Student: The target is a CoA-binding domain protein from Eubacteriales: MAISMKNFFTDNQVAFIGFSSNPNSFSRKVYNDFVKAGIKVYPVNSKKFSEDGLEIYTDIGQLPQVPECVYILLNKENTKKAVERLKGKGIKKILFHSADTVDESTLNECKKMGIEAVVACPRMFLSNGLIHRLHGFIAGVKR

The starting nanobody, numbered sequentially along its chain, is: QVQLVESGGGLVQPGRSLRLSCAASGYTISYYPVAWYRQAPGKQRELVASIFFTGSTEYADSVKGRFTISRDNGKNTVYLQMNSLKPEDTAVYYCNVGGNAYWGQGTQVTVSS

Tutor: All the structures and binding effects here come from computation rather than measurement.

Student: What happens in the first round, with F53M and G98N?

Tutor: Computed binding goes down, so we keep the starting design. The binder's Phe53, in CDR2, rests against target Met5, Phe8, Val118 and Phe125, a greasy patch suited to an aromatic ring. Gly98, in CDR3, only grazes target Cys121. The mutant cannot be placed reliably, and either mutation could be responsible.

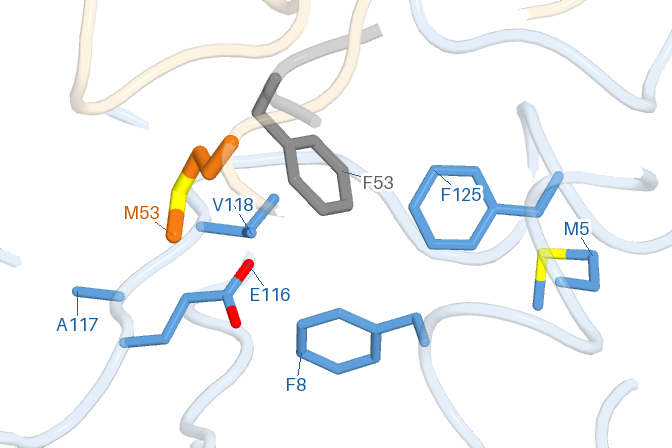
F53M beside target Met5, Phe8, Val118 and Phe125, with the old side chain gray, the new one orange and the target's residues blue. In every panel, a dashed line is a polar contact in that particular model; the description keeps to bonds found in a majority of the models.

Student: What about Y31F with N100R?

Tutor: That pair comes out ahead in the prediction and becomes the working design. In CDR1, Phe31 loses tyrosine's hydrogen bond to target Asn108 but keeps the packing against Leu107 and Ala117 and the backbone hydrogen bond with Val119. In CDR3, Asn100 has no stable contact, while Arg100 brushes target Asp100 and Gly140. The binder's Trp103 also picks up target Val141. The credit cannot be split between the mutations.

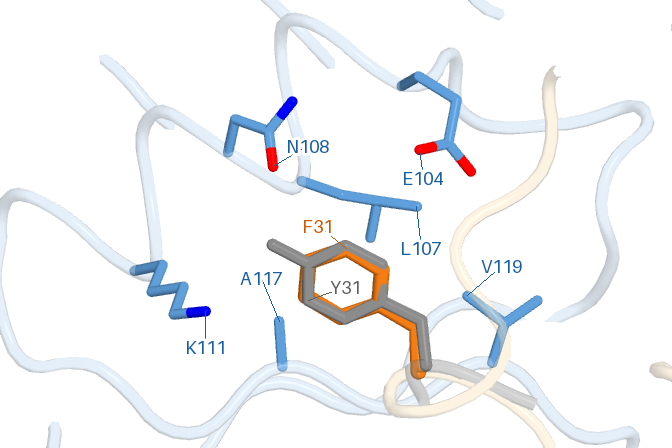
Y31F among target Leu107, Asn108, Ala117 and Val119.

Student: And E58D, in CDR2?

Tutor: Computed binding is essentially level, so the mutation is not kept. The shorter acid still touches target Met1 but loses the salt bridge to Arg133, while the binder's Phe53 gains contact with target Ala120. The salt bridge seems dispensable.

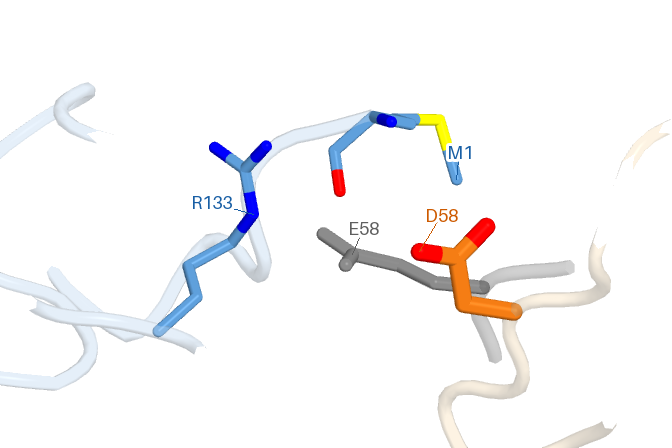
E58D near target Met1 and Arg133.

Student: How does R100S do?

Tutor: It is a better predicted binder, and we carry it forward. Where arginine only brushes the target's Asp100, serine hydrogen-bonds to it, so a well-placed hydroxyl may matter more than an opposite charge. The binder also shifts. Its Phe31 and Tyr32 engage target Glu104, and Tyr32 meets Ala99. In exchange, Phe31 lets go of target Ala117 and Val119, and Pro33 leaves Ala120.

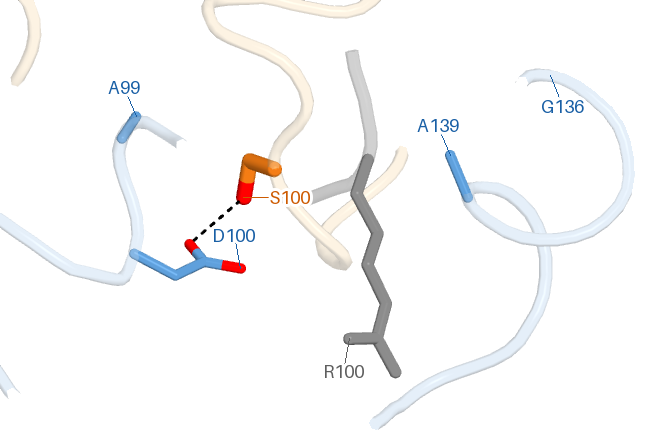
R100S beside target Ala99 and Asp100.

Student: What does A101N do next door?

Tutor: It falls behind the working design in the prediction. The binder's Ala101 hydrogen-bonds through its backbone to target Asp100, whereas asparagine only skims Asp100 and Val141. The pose shifts, with CDR1 regaining target Ala117, Val119 and Ala120 while Phe31 and Tyr32 lose Glu104. The larger side chain may keep the backbone from settling against the aspartate.

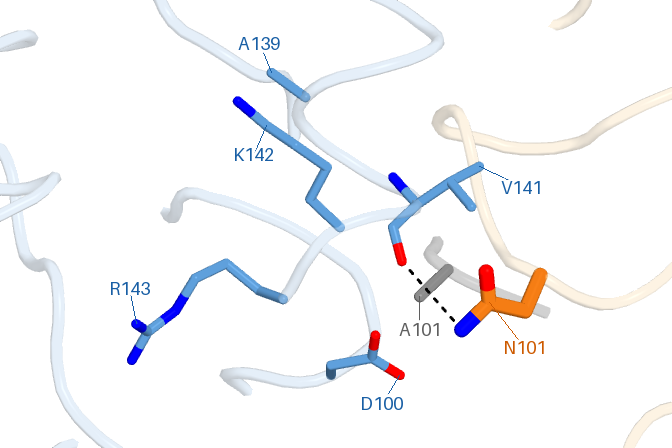
A101N near target Asp100 and Val141.

Student: And S100N, which restores the original residue?

Tutor: Computed binding drops, so serine stays. Asparagine makes no lasting contact, the bond to target Asp100 disappears, and CDR1 trades contacts just as in the previous round. Serine now beats both asparagine and arginine, and it alone makes that hydrogen bond.

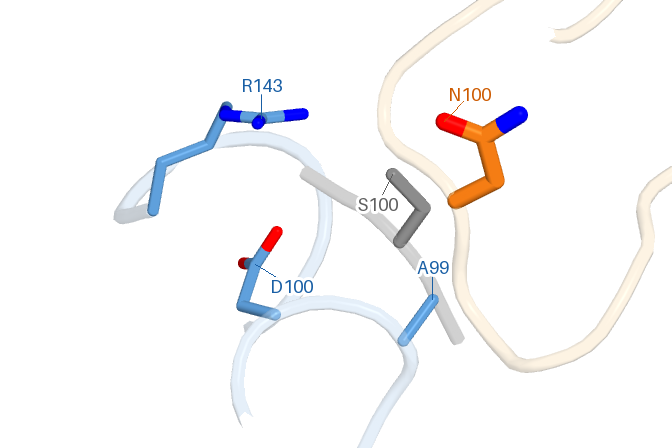
S100N beside target Ala99 and Asp100.

Student: What comes of T28V together with Y102L?

Tutor: The pair scores far below the working design in the prediction. Thr28, in CDR1, hydrogen-bonds to target Glu104 through both backbone and side chain. Valine is similar in size but lacks the hydroxyl, and it holds no contact. The binder adopts a different pose, in which Leu102 meets target Val35, whereas Tyr102 has no consistent partner. Losing the Glu104 bonds is a plausible cause, though the mutations are not separated.

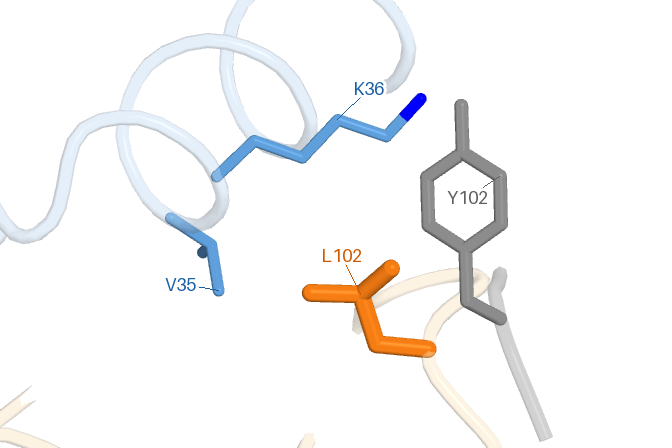
Y102L near target Val35 and Lys36, with the old binder laid onto the new pose.

Student: What about Y32H, in CDR1?

Tutor: Computed binding falls sharply, and no dependable pose emerges. Tyr32 lies against target Ala99, Glu104, Leu107 and Val119 and hydrogen-bonds to Glu104. Histidine is smaller and more polar, so it probably cannot both cover the nonpolar surface and reach the acid.

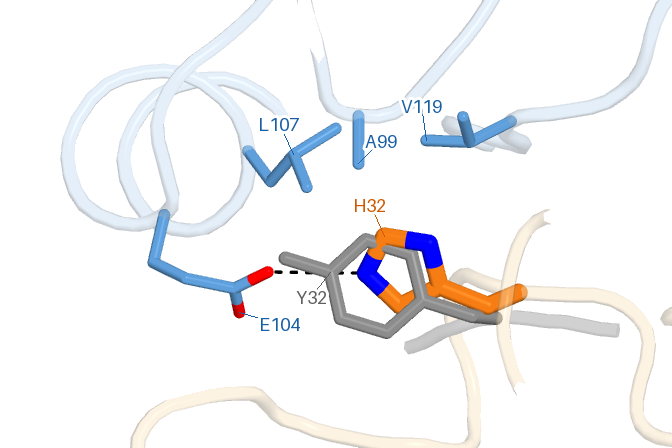
Y32H among target Ala99, Glu104, Leu107 and Val119.

Student: And T28R?

Tutor: It is a much poorer predicted binder, again with an uncertain pose. Arginine could in principle pair with target Glu104, but it is long and flexible. Both replacements at binder position 28 remove a short hydroxyl side chain, which may be what the glutamate needs at such close range.

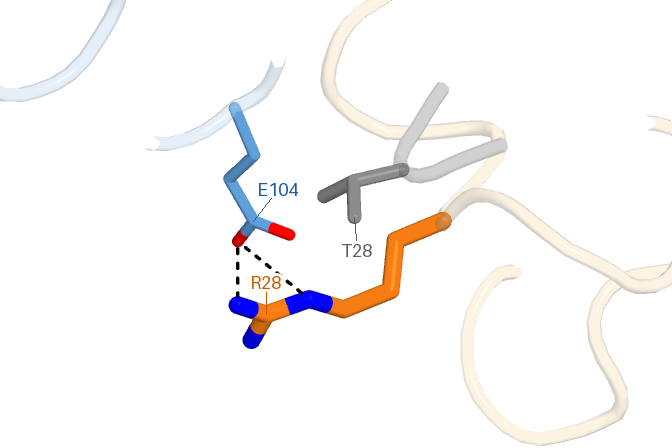
T28R beside target Glu104.

Student: How do F52L and E58D fare together in CDR2?

Tutor: They come out behind in the prediction. Phe52 lightly touches target Met5, while Leu52, in a shifted pose, leans on Ile3. Glu58 grazes target Met1 and Ala2, and Asp58 only Met1. The earlier neutral result for E58D casts suspicion on F52L, but that was in a different working design, so it is not conclusive.

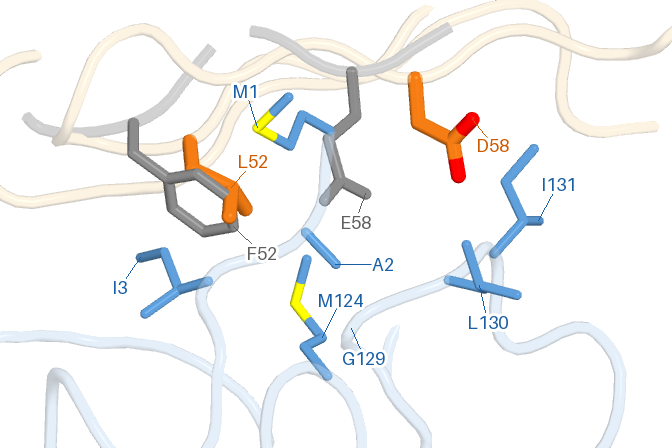
E58D and F52L with target Met1, Ala2 and Ile3 among the residues drawn.

Student: What does E58L give?

Tutor: Computed binding goes down steeply, and the binder has no trustworthy placement. Glu58's faint contacts with target Met1 and Ala2 do not explain so large a loss. Since aspartate is tolerated on its own earlier, the position may prefer an acidic, or at least polar, side chain.

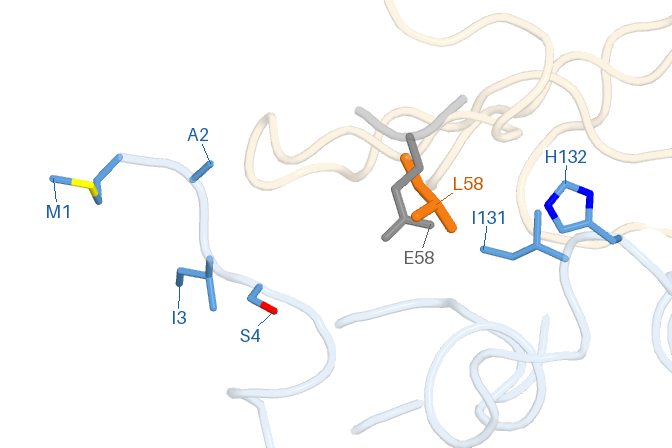
E58L near target Met1, Ala2, Ile131 and His132.

Student: And P33L, in CDR1?

Tutor: It comes out far ahead in the prediction and becomes the working design. Pro33 hardly touches target Val119, whereas Leu33 forms a backbone-to-backbone hydrogen bond with it and packs against Ala120. Proline has no backbone NH to donate, so replacing it probably lets the loop pair with this target strand. The binder's Phe31 regains target Ala117 and its own backbone bond to Val119, and framework Leu47 reaches target Met124. Phe31 and Tyr32 stop packing against Glu104, but Tyr32 keeps its hydrogen bond.

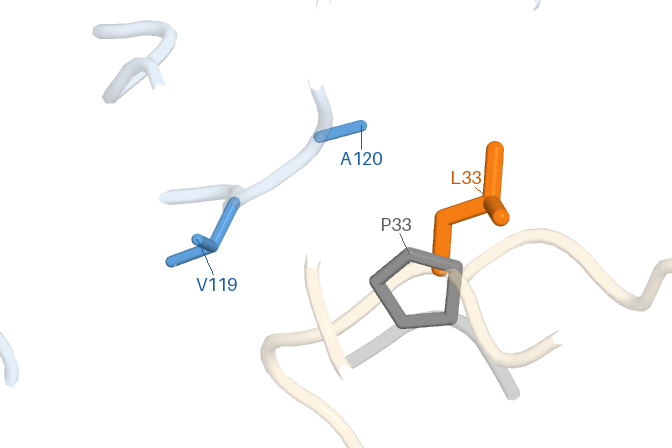
P33L beside target Val119 and Ala120.

Student: What happens with F31L?

Tutor: The mutant is a far poorer predicted binder. Leucine keeps target Leu107 and the backbone bond to Val119 but loses Ala117, and the binder's Tyr27 comes away from target Ala99. Tyrosine and phenylalanine can both span Leu107 and Ala117, which suggests this spot needs the reach of a ring.

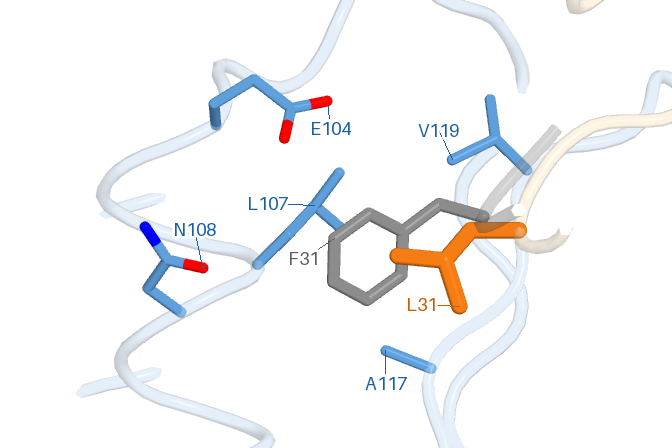
F31L among target Leu107, Ala117 and Val119.

Student: And L33V?

Tutor: Computed binding goes down, so leucine stays. Valine preserves the backbone bond with target Val119 and the contact with Ala120, and it also touches Met124, which the binder's Leu47 loses. These contacts do not clearly account for the drop, but they suggest that a free backbone NH is only part of leucine's advantage.

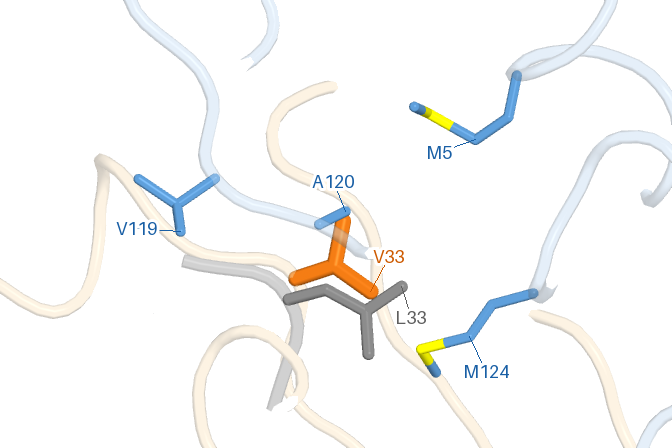
L33V near target Val119, Ala120 and Met124.

Student: How does Y27H do, in CDR1?

Tutor: In the prediction it scores well below the working design. Tyr27 rests on target Ala99, while histidine merely brushes Glu104. As the pose shifts, the binder's Gly98 loses its backbone bond with target Ala99, and Leu47 leaves Met124. The larger ring may help seat the whole binder.

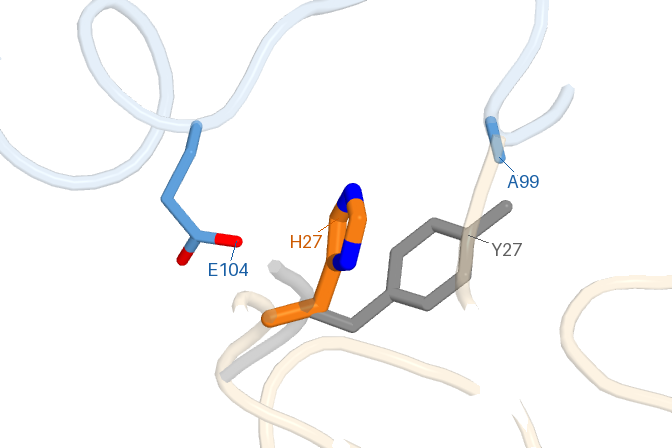
Y27H beside target Ala99 and Glu104.

Student: What about G98Q, in CDR3?

Tutor: Computed binding drops a long way. Gly98 makes a backbone-to-backbone hydrogen bond with target Ala99. Glutamine instead bonds to the backbone of target Cys121 and packs against Cys121 and Met124. But the pose moves, the binder's Ser100 and Ala101 lose their bonds to target Asp100, and Leu47 loses Met124. Asparagine here is also part of a losing pair, so having no side chain may be what lets CDR3 lie close.

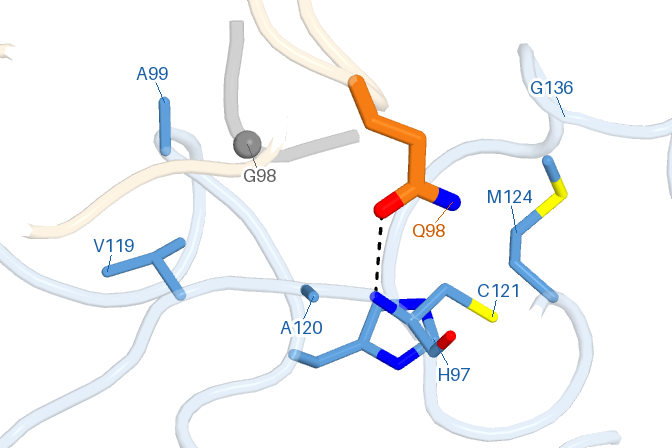
G98Q among target Ala99, Cys121 and Met124.

Student: Which design is best overall?

Tutor: The one carrying Y31F, P33L and N100S. It is a far better predicted binder than the start, with a confidently modelled interface. Its sequence is: QVQLVESGGGLVQPGRSLRLSCAASGYTISFYLVAWYRQAPGKQRELVASIFFTGSTEYADSVKGRFTISRDNGKNTVYLQMNSLKPEDTAVYYCNVGGSAYWGQGTQVTVSS

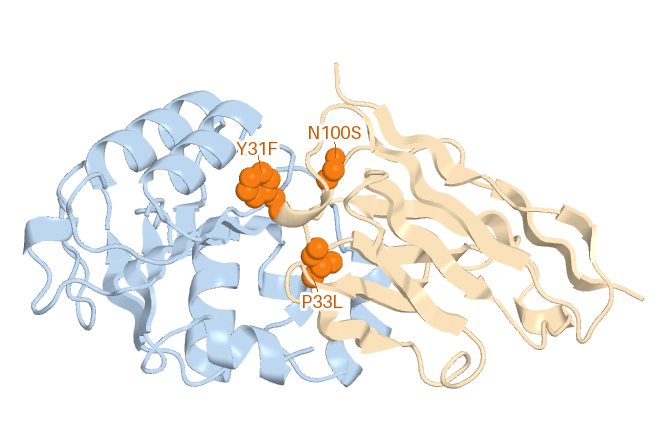
The whole final complex, with the target pale blue, the binder pale orange and the side chains that differ from the start as orange spheres.

Student: So what does this target want from a binder?

Tutor: The predictions favor a CDR1 whose backbone pairs with target Val119 through binder positions 31 and 33, with leucine at 33 ahead of valine or proline. They favor large aromatic rings nearby: Phe31 against target Leu107 and Ala117, Tyr27 against Ala99, and Tyr32 across Ala99, Leu107 and Val119.

The target's acids seem best met by hydroxyls, with binder Thr28 and Tyr32 bonding to Glu104, and Ser100 to Asp100. Small CDR3 residues, Gly98 and Ala101, add backbone bonds to target Ala99 and Asp100. The binder's Phe52 and Phe53 cover the nonpolar patch around target Met5, though neither is tested alone, and framework Leu47 rests on target Met124 and His132.

The predictions argue against shrinking the CDR1 rings, enlarging binder positions 98 or 101, putting leucine at 58, or choosing arginine over a short hydroxyl just because the target offers an acid.